# Side-chain replacements in a minibinder against an Enterococcus faecalis protein

The starting design is a 79-residue minibinder that lays two helices against a helical surface of its target, a 5-bromo-4-chloroindolyl phosphate hydrolysis family protein from Enterococcus faecalis.

Target sequence, possibly a single domain: LRRYKKIVKKTYIISYNELTNKSRNLKKIEQVELGVASAKGIFKHLVKYPEAITHFSDFLYHKVPEILRASERFLSIKEDKLSTEEITLATNGILSTIRVLSESITDDYEKLVSEASEEISLSKKLVERKNG

Starting binder: DEEEAADILQKILAEAPKLIEEVEYAYEKAKESGELDPSGIKKALKTLYKAVIALLYILFGILEAAIDEDDEDEEEDDD

Structure prediction before any mutation:
């Protein structure tokens, strides 16, 4: 786990700091990063409340496997002797897939945050009544 | 290091499907018994979380670098 964290940190810093002068790619980067943060939020929620798995079955059993599939396709590109055009098309397809998944995962997380915010507000009102 | 990243990615891909199956199995067993075992499911979810997030970061960083040219580390491994 620590080795992948080192590689992810290295790649991530390069993506953000070195590419800020390419504004159109920055928007694509921001979209995927929001999806990553959203996935983190969903997983943290599921770890805290495992009973919520039924509400995130599409995330766990469809979207996560699609991430695995994109990873497998990337490894296949590296192992196969493909032409430059074939590599470019495959890479762009994988990136497009990840962007679409990121947007979908962000939508899932926004629904979760909206529901959690309502619950916190209701709990706060109950506490205020009891104290007051 | 592209070779190290690919090796780590391959190790994660070997483990992640098993973790998904473990979550499914633990959830289905909990439904059969009528009670969720939160500790087993939490452990599997934590491991799956780390794996999936690592995959997303590695995939995006590698693909972005391949498209936009990463000057700092890929110059040494440029084929």
């Amino acid at each position: 786990l620590r080795r992948y964290k080192k590689i992810v940190k290295k790649t991530y810093i390069i993506s953000y700091n070195e590419l800020t002068n390419k504004s159109r790619n920055l928007k694509k980067i921001e979209q995927v990063e929001l999806g990553v943060a959203s996935a983190k939020g969903i997983f943290k929620h599921l770890v805290k409340y495992p009973e919520a798995i039924t509400h995130f079955s599409d995330f766990l059993y469809h979207k996560v496997p699609e991430i695995l599939r994109a990873s497998e396709r990337f490894l296949s590109i590296k192992e196969d002797k493909l032409s430059t055009e074939e590599i470019t098309l495959a890479t762009n397809g994988i990136l497009s897939t990840i962007r679409v998944l990121s947007e979908s995962i962000t939508d899932d997380y926004e629904k979760l945050v909206s529901e959690a915010s309502e619950e916190i507000s209701l709990s706060k009102k109950l506490v205020e009544r009891k104290n007051g | 290091d592209e070779e190290e990243a690919a090796d780590i990615l391959q190790k994660i891909l070997a483990e992640a499907p098993k973790l998904i199956e473990e979550v499914e199995y633990a959830y289905e067993k909990a439904k059969e018994s009528g009670e969720l075992d939160p500790s087993g499911i939490k452990k599997a979810l934590k491991t799956l979380y780390k794996a999936v997030i690592a995959l997303l970061y590695i995939l995006f960083g590698i693909l972005e670098a391949a498209i936009d040219e990463d000057d700092e580390d890929e110059e040494e491994d440029d084929d």

The binder's first helix runs past target Leu75, Leu68 and Tyr61, while its second covers target Val47, Phe43, Val36 and Ile29. All structures and outcomes here are computed, not measured. Each mutant is built from and compared with the parent sequence, meaning the best design so far.

## L36G and K42E

Would you expect L36G with K42E to destabilise the complex?

Result: Yes, it is likely much destabilised, and no reliable pose emerges. In the parent, loop residue Leu36 touches target Glu51, and Lys42 lies against target Val47 and Pro50. Glycine removes a side chain and glutamate reverses a charge near that acidic residue, so either could contribute.

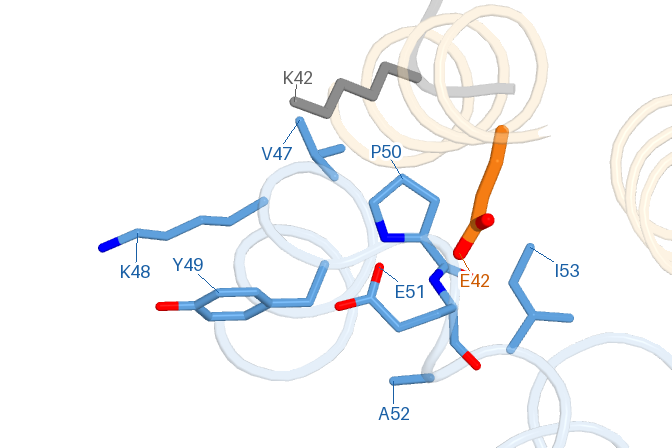
K42E laid onto the parent's pose near target Val47, Pro50 and Glu51, with the old side chain gray, the new one orange and target residues blue. Throughout, dashed lines are the polar contacts of just the one model drawn; the text follows the consensus of the predictions, so the two can differ.

## L45A and L48A

How does the L45A, L48A mutant fare against the parent sequence?

Result: It is predicted to fare far worse, with no dependable pose. Binder Leu45 covers target Leu46, Val47 and Ile53, and Leu48 meets target Phe43. Alanines are probably too short to fill this hydrophobic patch.

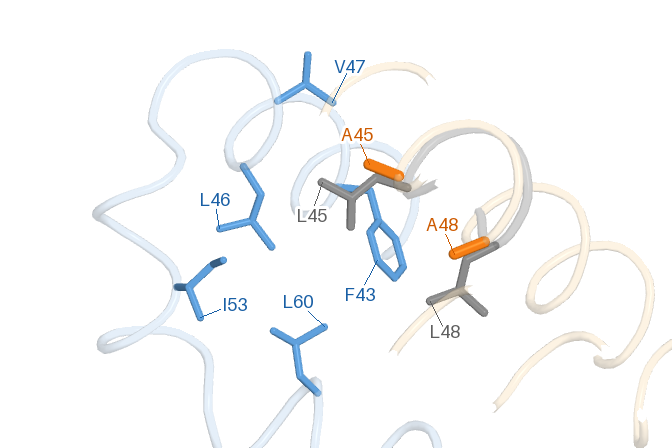
L45A and L48A beside target Phe43, Leu46, Val47 and Ile53.

## L13E and L48K

If the binder carried L13E and L48K, would binding get stronger?

Result: No, predicted binding weakens sharply and the pose becomes uncertain. Glu13 would bring a negative charge to where leucine meets target Leu68, Ser71 and Glu72. Lys48 would put a charge against target Phe43, and burying either is plausibly costly.

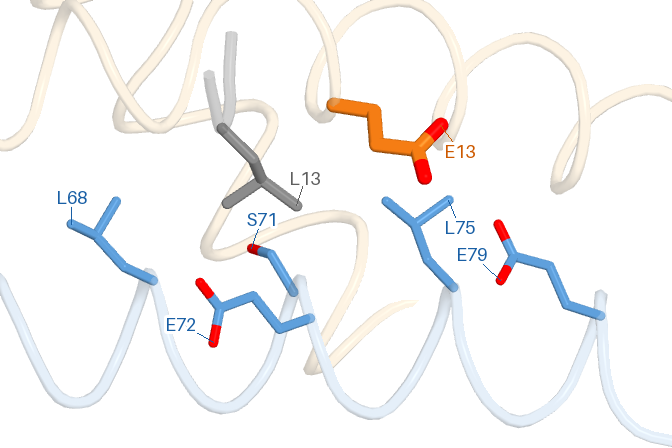
L13E laid onto the parent's pose near target Leu68, Ser71 and Glu72.

## Q10A and L63I

Would the Q10A, L63I mutant bind better or worse?

Result: Neither; predicted binding is about the same, and the parent stays. In a shifted pose, Ala10 only grazes target Leu75, which glutamine lay against. Ile63 keeps target Leu95 and trades Ile94 for Tyr16 and Ile98, so the contact remains largely hydrophobic.

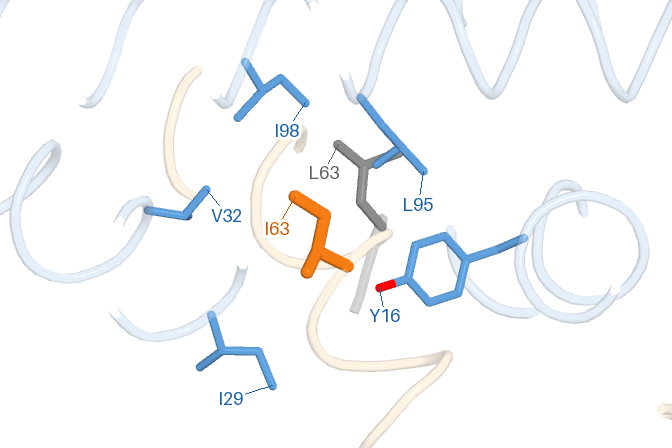
L63I near target Tyr16, Leu95 and Ile98, with the old binder laid onto the new pose.

## L9N and L56V

What happens to binding with L9N and L56V?

Result: It probably deteriorates greatly, and the binder cannot be placed with confidence. Polar asparagine replaces the leucine on target Leu75, while shorter valine may fail to bridge target Val36 and Ile67 as Leu56 does.

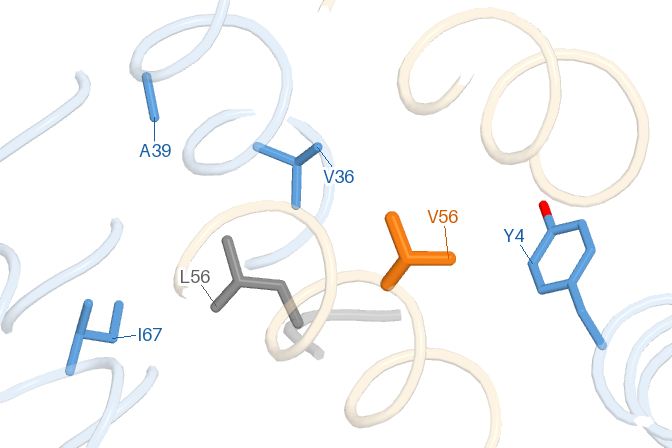
L56V beside target Val36 and Ile67.

## L48W and L56M

Would you expect L48W with L56M to destabilise the complex?

Result: Yes, it is likely destabilised, with no trustworthy pose. Both replacements are hydrophobic, so shape may matter. Tryptophan could crowd target Phe43, and flexible methionine could fit target Val36 and Ile67 less snugly than leucine.

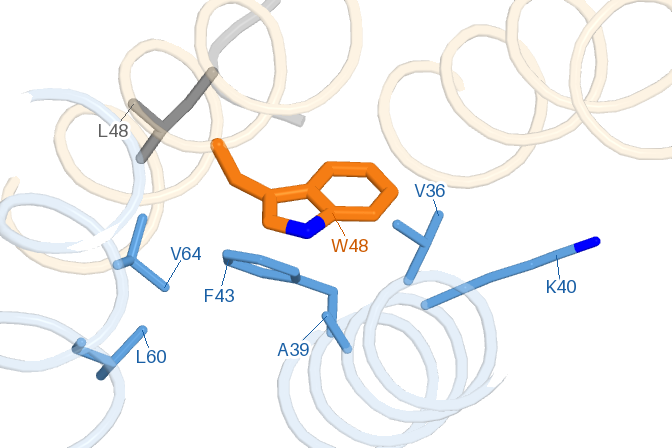
L48W near target Phe43, Leu60 and Val64.

## A5R and L13I

How does the A5R, L13I mutant compare with the parent sequence?

Result: It is predicted to fare worse. Binder position 5 makes no lasting contact as either residue. As the pose shifts, Ile13 keeps target Ser71 and Glu72 but exchanges Leu68 for Leu75, which does not clearly explain the loss.

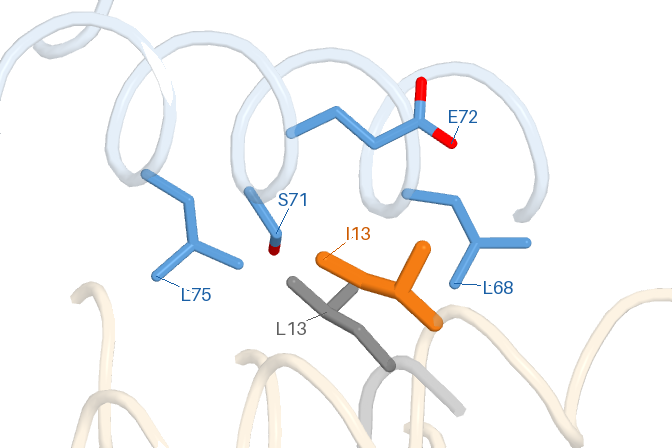
L13I among target Leu68, Ser71, Glu72 and Leu75.

## P17K and L36F

If the binder carried P17K and L36F, would binding get stronger?

Result: Yes, it is predicted to strengthen, and this mutant becomes the parent sequence. The pose shifts, and where Pro17 touched target Leu68, lysine forms a salt bridge with target Glu72. Phe36 spreads across target Pro50 as well as Glu51. Either charge pairing or the broader ring could account for the gain.

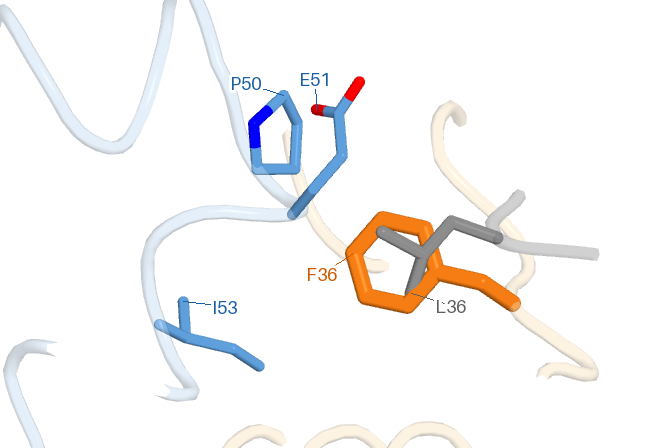
L36F beside target Pro50 and Glu51.

## A6I, I58V and L59M

Would the A6I, I58V, L59M mutant bind better or worse?

Result: Neither; predicted binding holds level, so these are not kept. Ile6 reaches target Lys78, whereas alanine only brushed Leu75. Val58 trades target Tyr4 and Val8 for Phe74, and Met59 adds target Ser71 and Phe74 to Ala70 and Ile98. Binder Leu13 loses target Ser71, and the gains and losses may cancel.

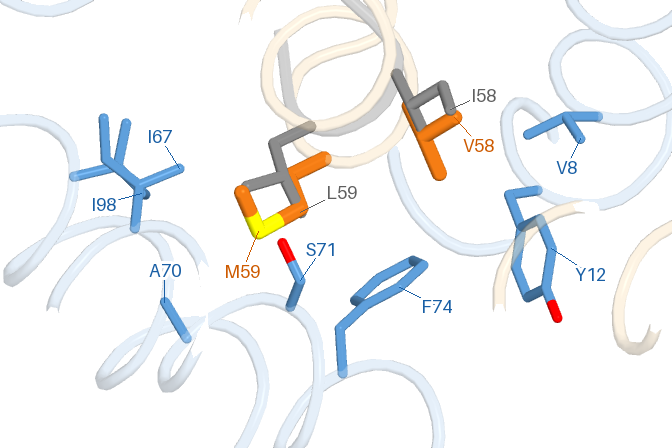
I58V and L59M near target Val8, Ala70, Ser71, Phe74 and Ile98.

## E2Y and Y49F

What happens to binding with E2Y and Y49F?

Result: It probably deteriorates. Binder position 2 moves from target Thr11 to Lys78 but loses the charge that could attract that lysine. Phe49 keeps tyrosine's contacts with target Lys40, Phe43 and Lys44, minus the hydroxyl. The contacts leave the cause open.

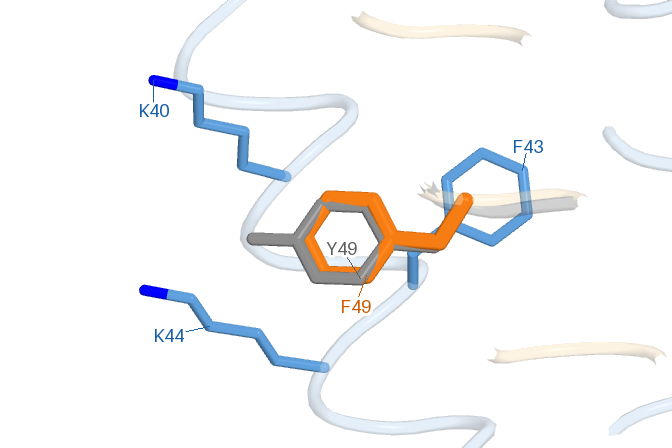
Y49F beside target Lys40, Phe43 and Lys44.

## K29E and K42R

Would you expect K29E with K42R to destabilise the complex?

Result: No, it is likely stabilised, and both replacements carry forward. Binder position 29 has no stable contact before or after. Lys42 touched only target Pro50, but in the shifted pose arginine also lies on Val47 and hydrogen-bonds to the target backbone at Val47 and Lys48. Those bonds are a plausible, though unisolated, source of the gain.

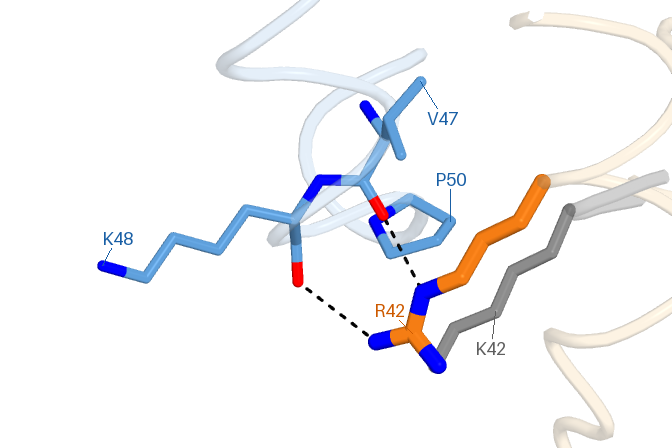
K42R beside target Val47, Lys48 and Pro50.

## A16Y, L48I and E72S

How does the A16Y, L48I, E72S mutant fare?

Result: It is predicted to fare far worse. Ala16 sat on target Leu68, whereas tyrosine reaches target Tyr4, Leu60, Val64 and Pro65 and hydrogen-bonds to the Leu60 backbone. Binder position 72 stays out of steady contact. The pose shifts, Ile48 hardly meets target Phe43, and binder Lys17 loses its salt bridge, so the new contacts may come at the cost of better ones.

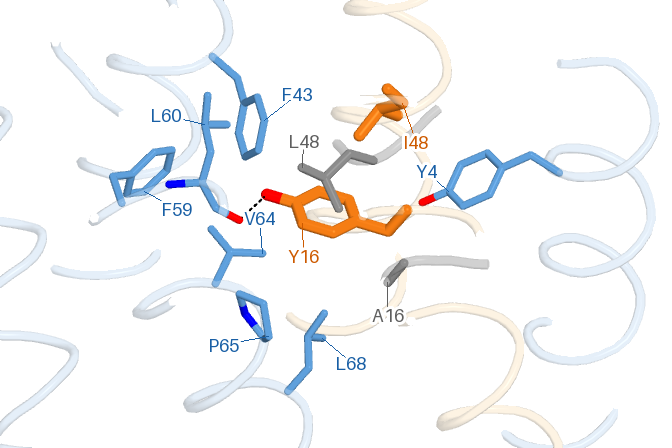
A16Y and L48I near target Tyr4, Phe43, Leu60, Val64 and Pro65.

## L48P and I62L

If the binder carried L48P and I62L, would binding get stronger?

Result: No, it is predicted to weaken greatly, without a convincing pose. Proline probably disrupts the second helix where Leu48 meets target Phe43. That could mask any effect of the milder replacement of Ile62, which lies on target Phe74.

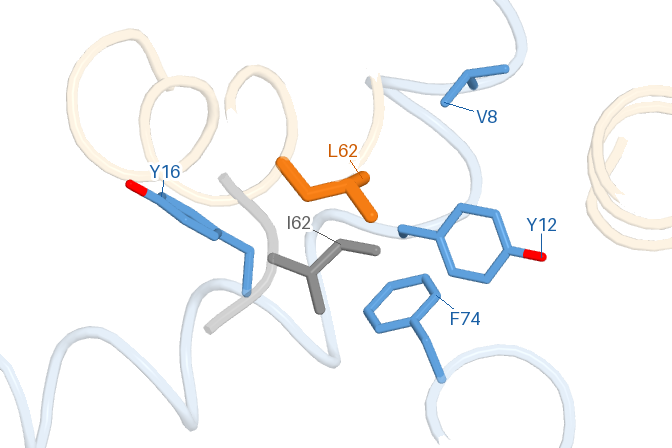
I62L near target Tyr12, Tyr16 and Phe74.

## L13V and F60L

Would the L13V, F60L mutant bind better or worse?

Result: Better, by prediction, making it the new parent sequence. Val13 keeps target Glu72 but releases Leu68 and Ser71. Binder Leu60 keeps target Val32 and swaps Ile29 and Leu95 for Glu33. The smaller side chains may let the helices settle, since in the shifted pose binder Lys17, Ile53 and Tyr57 gain target Leu68, Ala39 and Lys40, respectively.

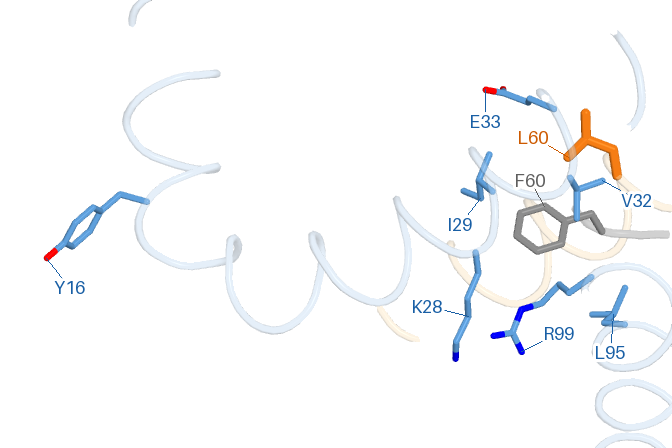
F60L near target Ile29, Val32, Glu33 and Leu95.

## I20L, L59M and L63Y

What happens to binding with I20L, L59M and L63Y?

Result: It probably deteriorates sharply. Leu20 keeps target Tyr61 and Pro65 but loses Val64, while Met59 adds target Ser71 to Ile98. Tyr63 exchanges target Ile29 for Val32, and its polar-tipped ring may fit poorly by target Leu95. L59M appeared earlier in a neutral mutant, which tentatively points to the other two.

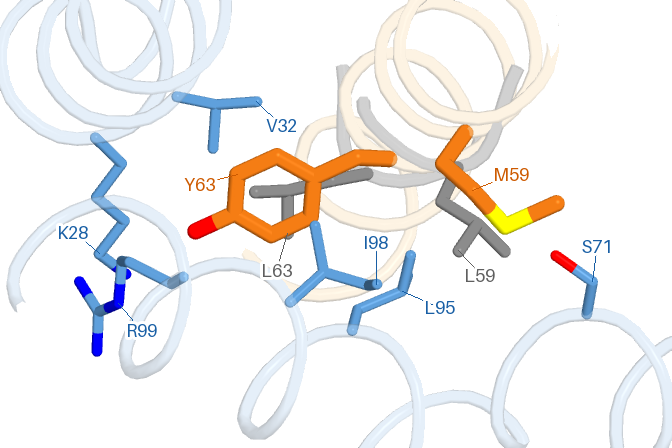
L63Y and L59M near target Val32, Ser71, Leu95 and Ile98, with the old binder laid onto the new pose.

## A6M, E24R and Y27D

Would you expect A6M, E24R and Y27D to destabilise the complex?

Result: No, it is likely stabilised, and all three are kept. Met6 covers target Phe74, Leu75 and Lys78, where alanine scarcely reached Leu75. Arg24 lies on target Tyr61, as glutamate did. Asp27 keeps target Ile53, gives up Thr54 and hydrogen-bonds to Tyr61. The added packing and hydrogen bond may outweigh binder Arg42's lost bond to target Lys48.

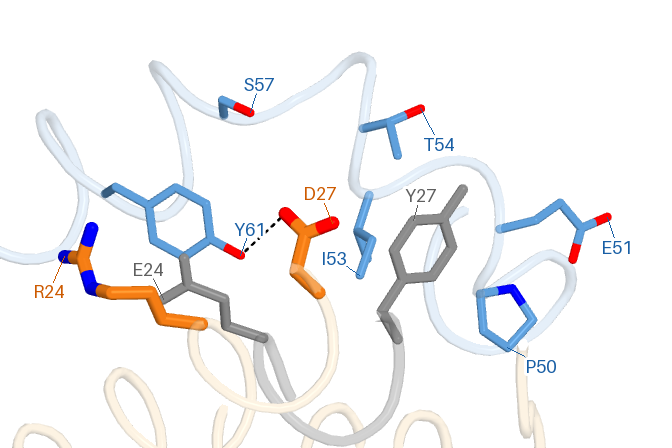
Y27D and E24R near target Ile53, Thr54 and Tyr61.

## K46E, L63I and I67Q

How does the K46E, L63I, I67Q mutant fare?

Result: It is predicted to fare worse and is set aside. Glu46 touches target Val47, as lysine did. Both Ile63 and polar Gln67 lose target Ile29, and binder Ile62 loses target Leu95. Thinner hydrophobic cover is a possible cause, although L63I was tolerated in an earlier combination and the charge reversal could also matter.

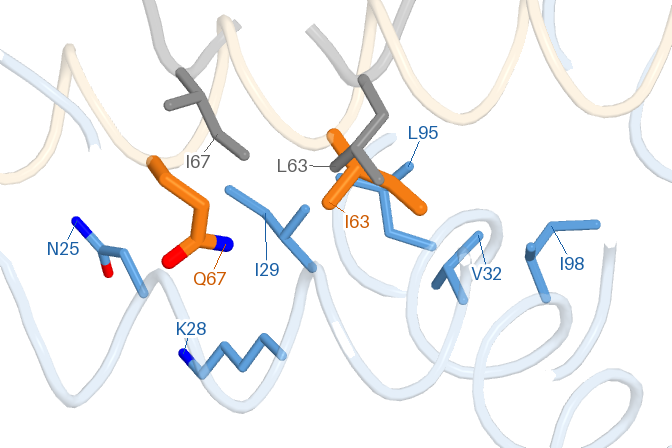
L63I and I67Q near target Asn25, Ile29, Val32 and Leu95.

## What this target wants

The best design carries A6M, L13V, P17K, E24R, Y27D, K29E, L36F, K42R and F60L. It has a confidently modelled interface and is predicted to bind far better than the starting design.

Final binder: DEEEAMDILQKIVAEAKKLIEEVRYADEEAKESGEFDPSGIRKALKTLYKAVIALLYILLGILEAAIDEDDEDEEEDDD

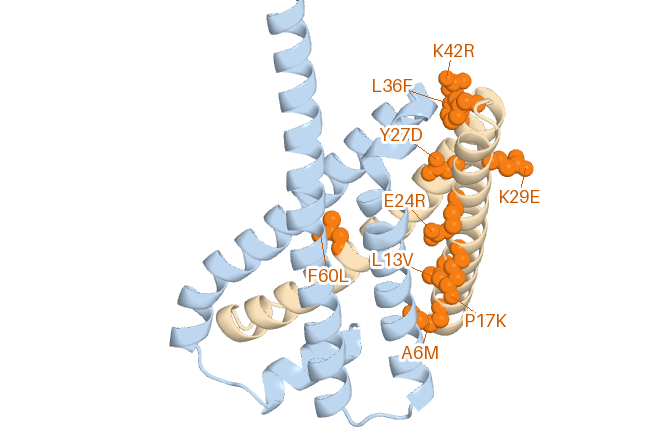
The final complex, with the target pale blue, the binder pale orange and side chains that differ from the start as orange spheres.

The predictions favor a long hydrophobic face, although every replacement was tested in combination. On the binder's second helix, Leu45 covers target Leu46 and Ile53, Leu48 meets target Phe43, and Leu56 spans target Val36 and Ile67. Aliphatic side chains at binder positions 60, 63 and 67 suit the patch around target Ile29 and Val32. On the first helix, Met6 and Leu9 cover target Phe74 and Leu75, with compact residues at 13 and 16 and isoleucine at 20. In the loop, Phe36 rests on target Pro50.

Around this face, the predictions favor polar residues with specific partners: Glu2 with target Lys78, Lys17 with target Glu72, Asp27 with target Tyr61, and Arg42 with the target Val47 backbone.

They disfavor charges or proline within the hydrophobic face, and extra bulk at binder positions 16 and 63. Above all, they favor keeping binder Leu48 and Leu56, since every mutant that replaces either is predicted to bind worse.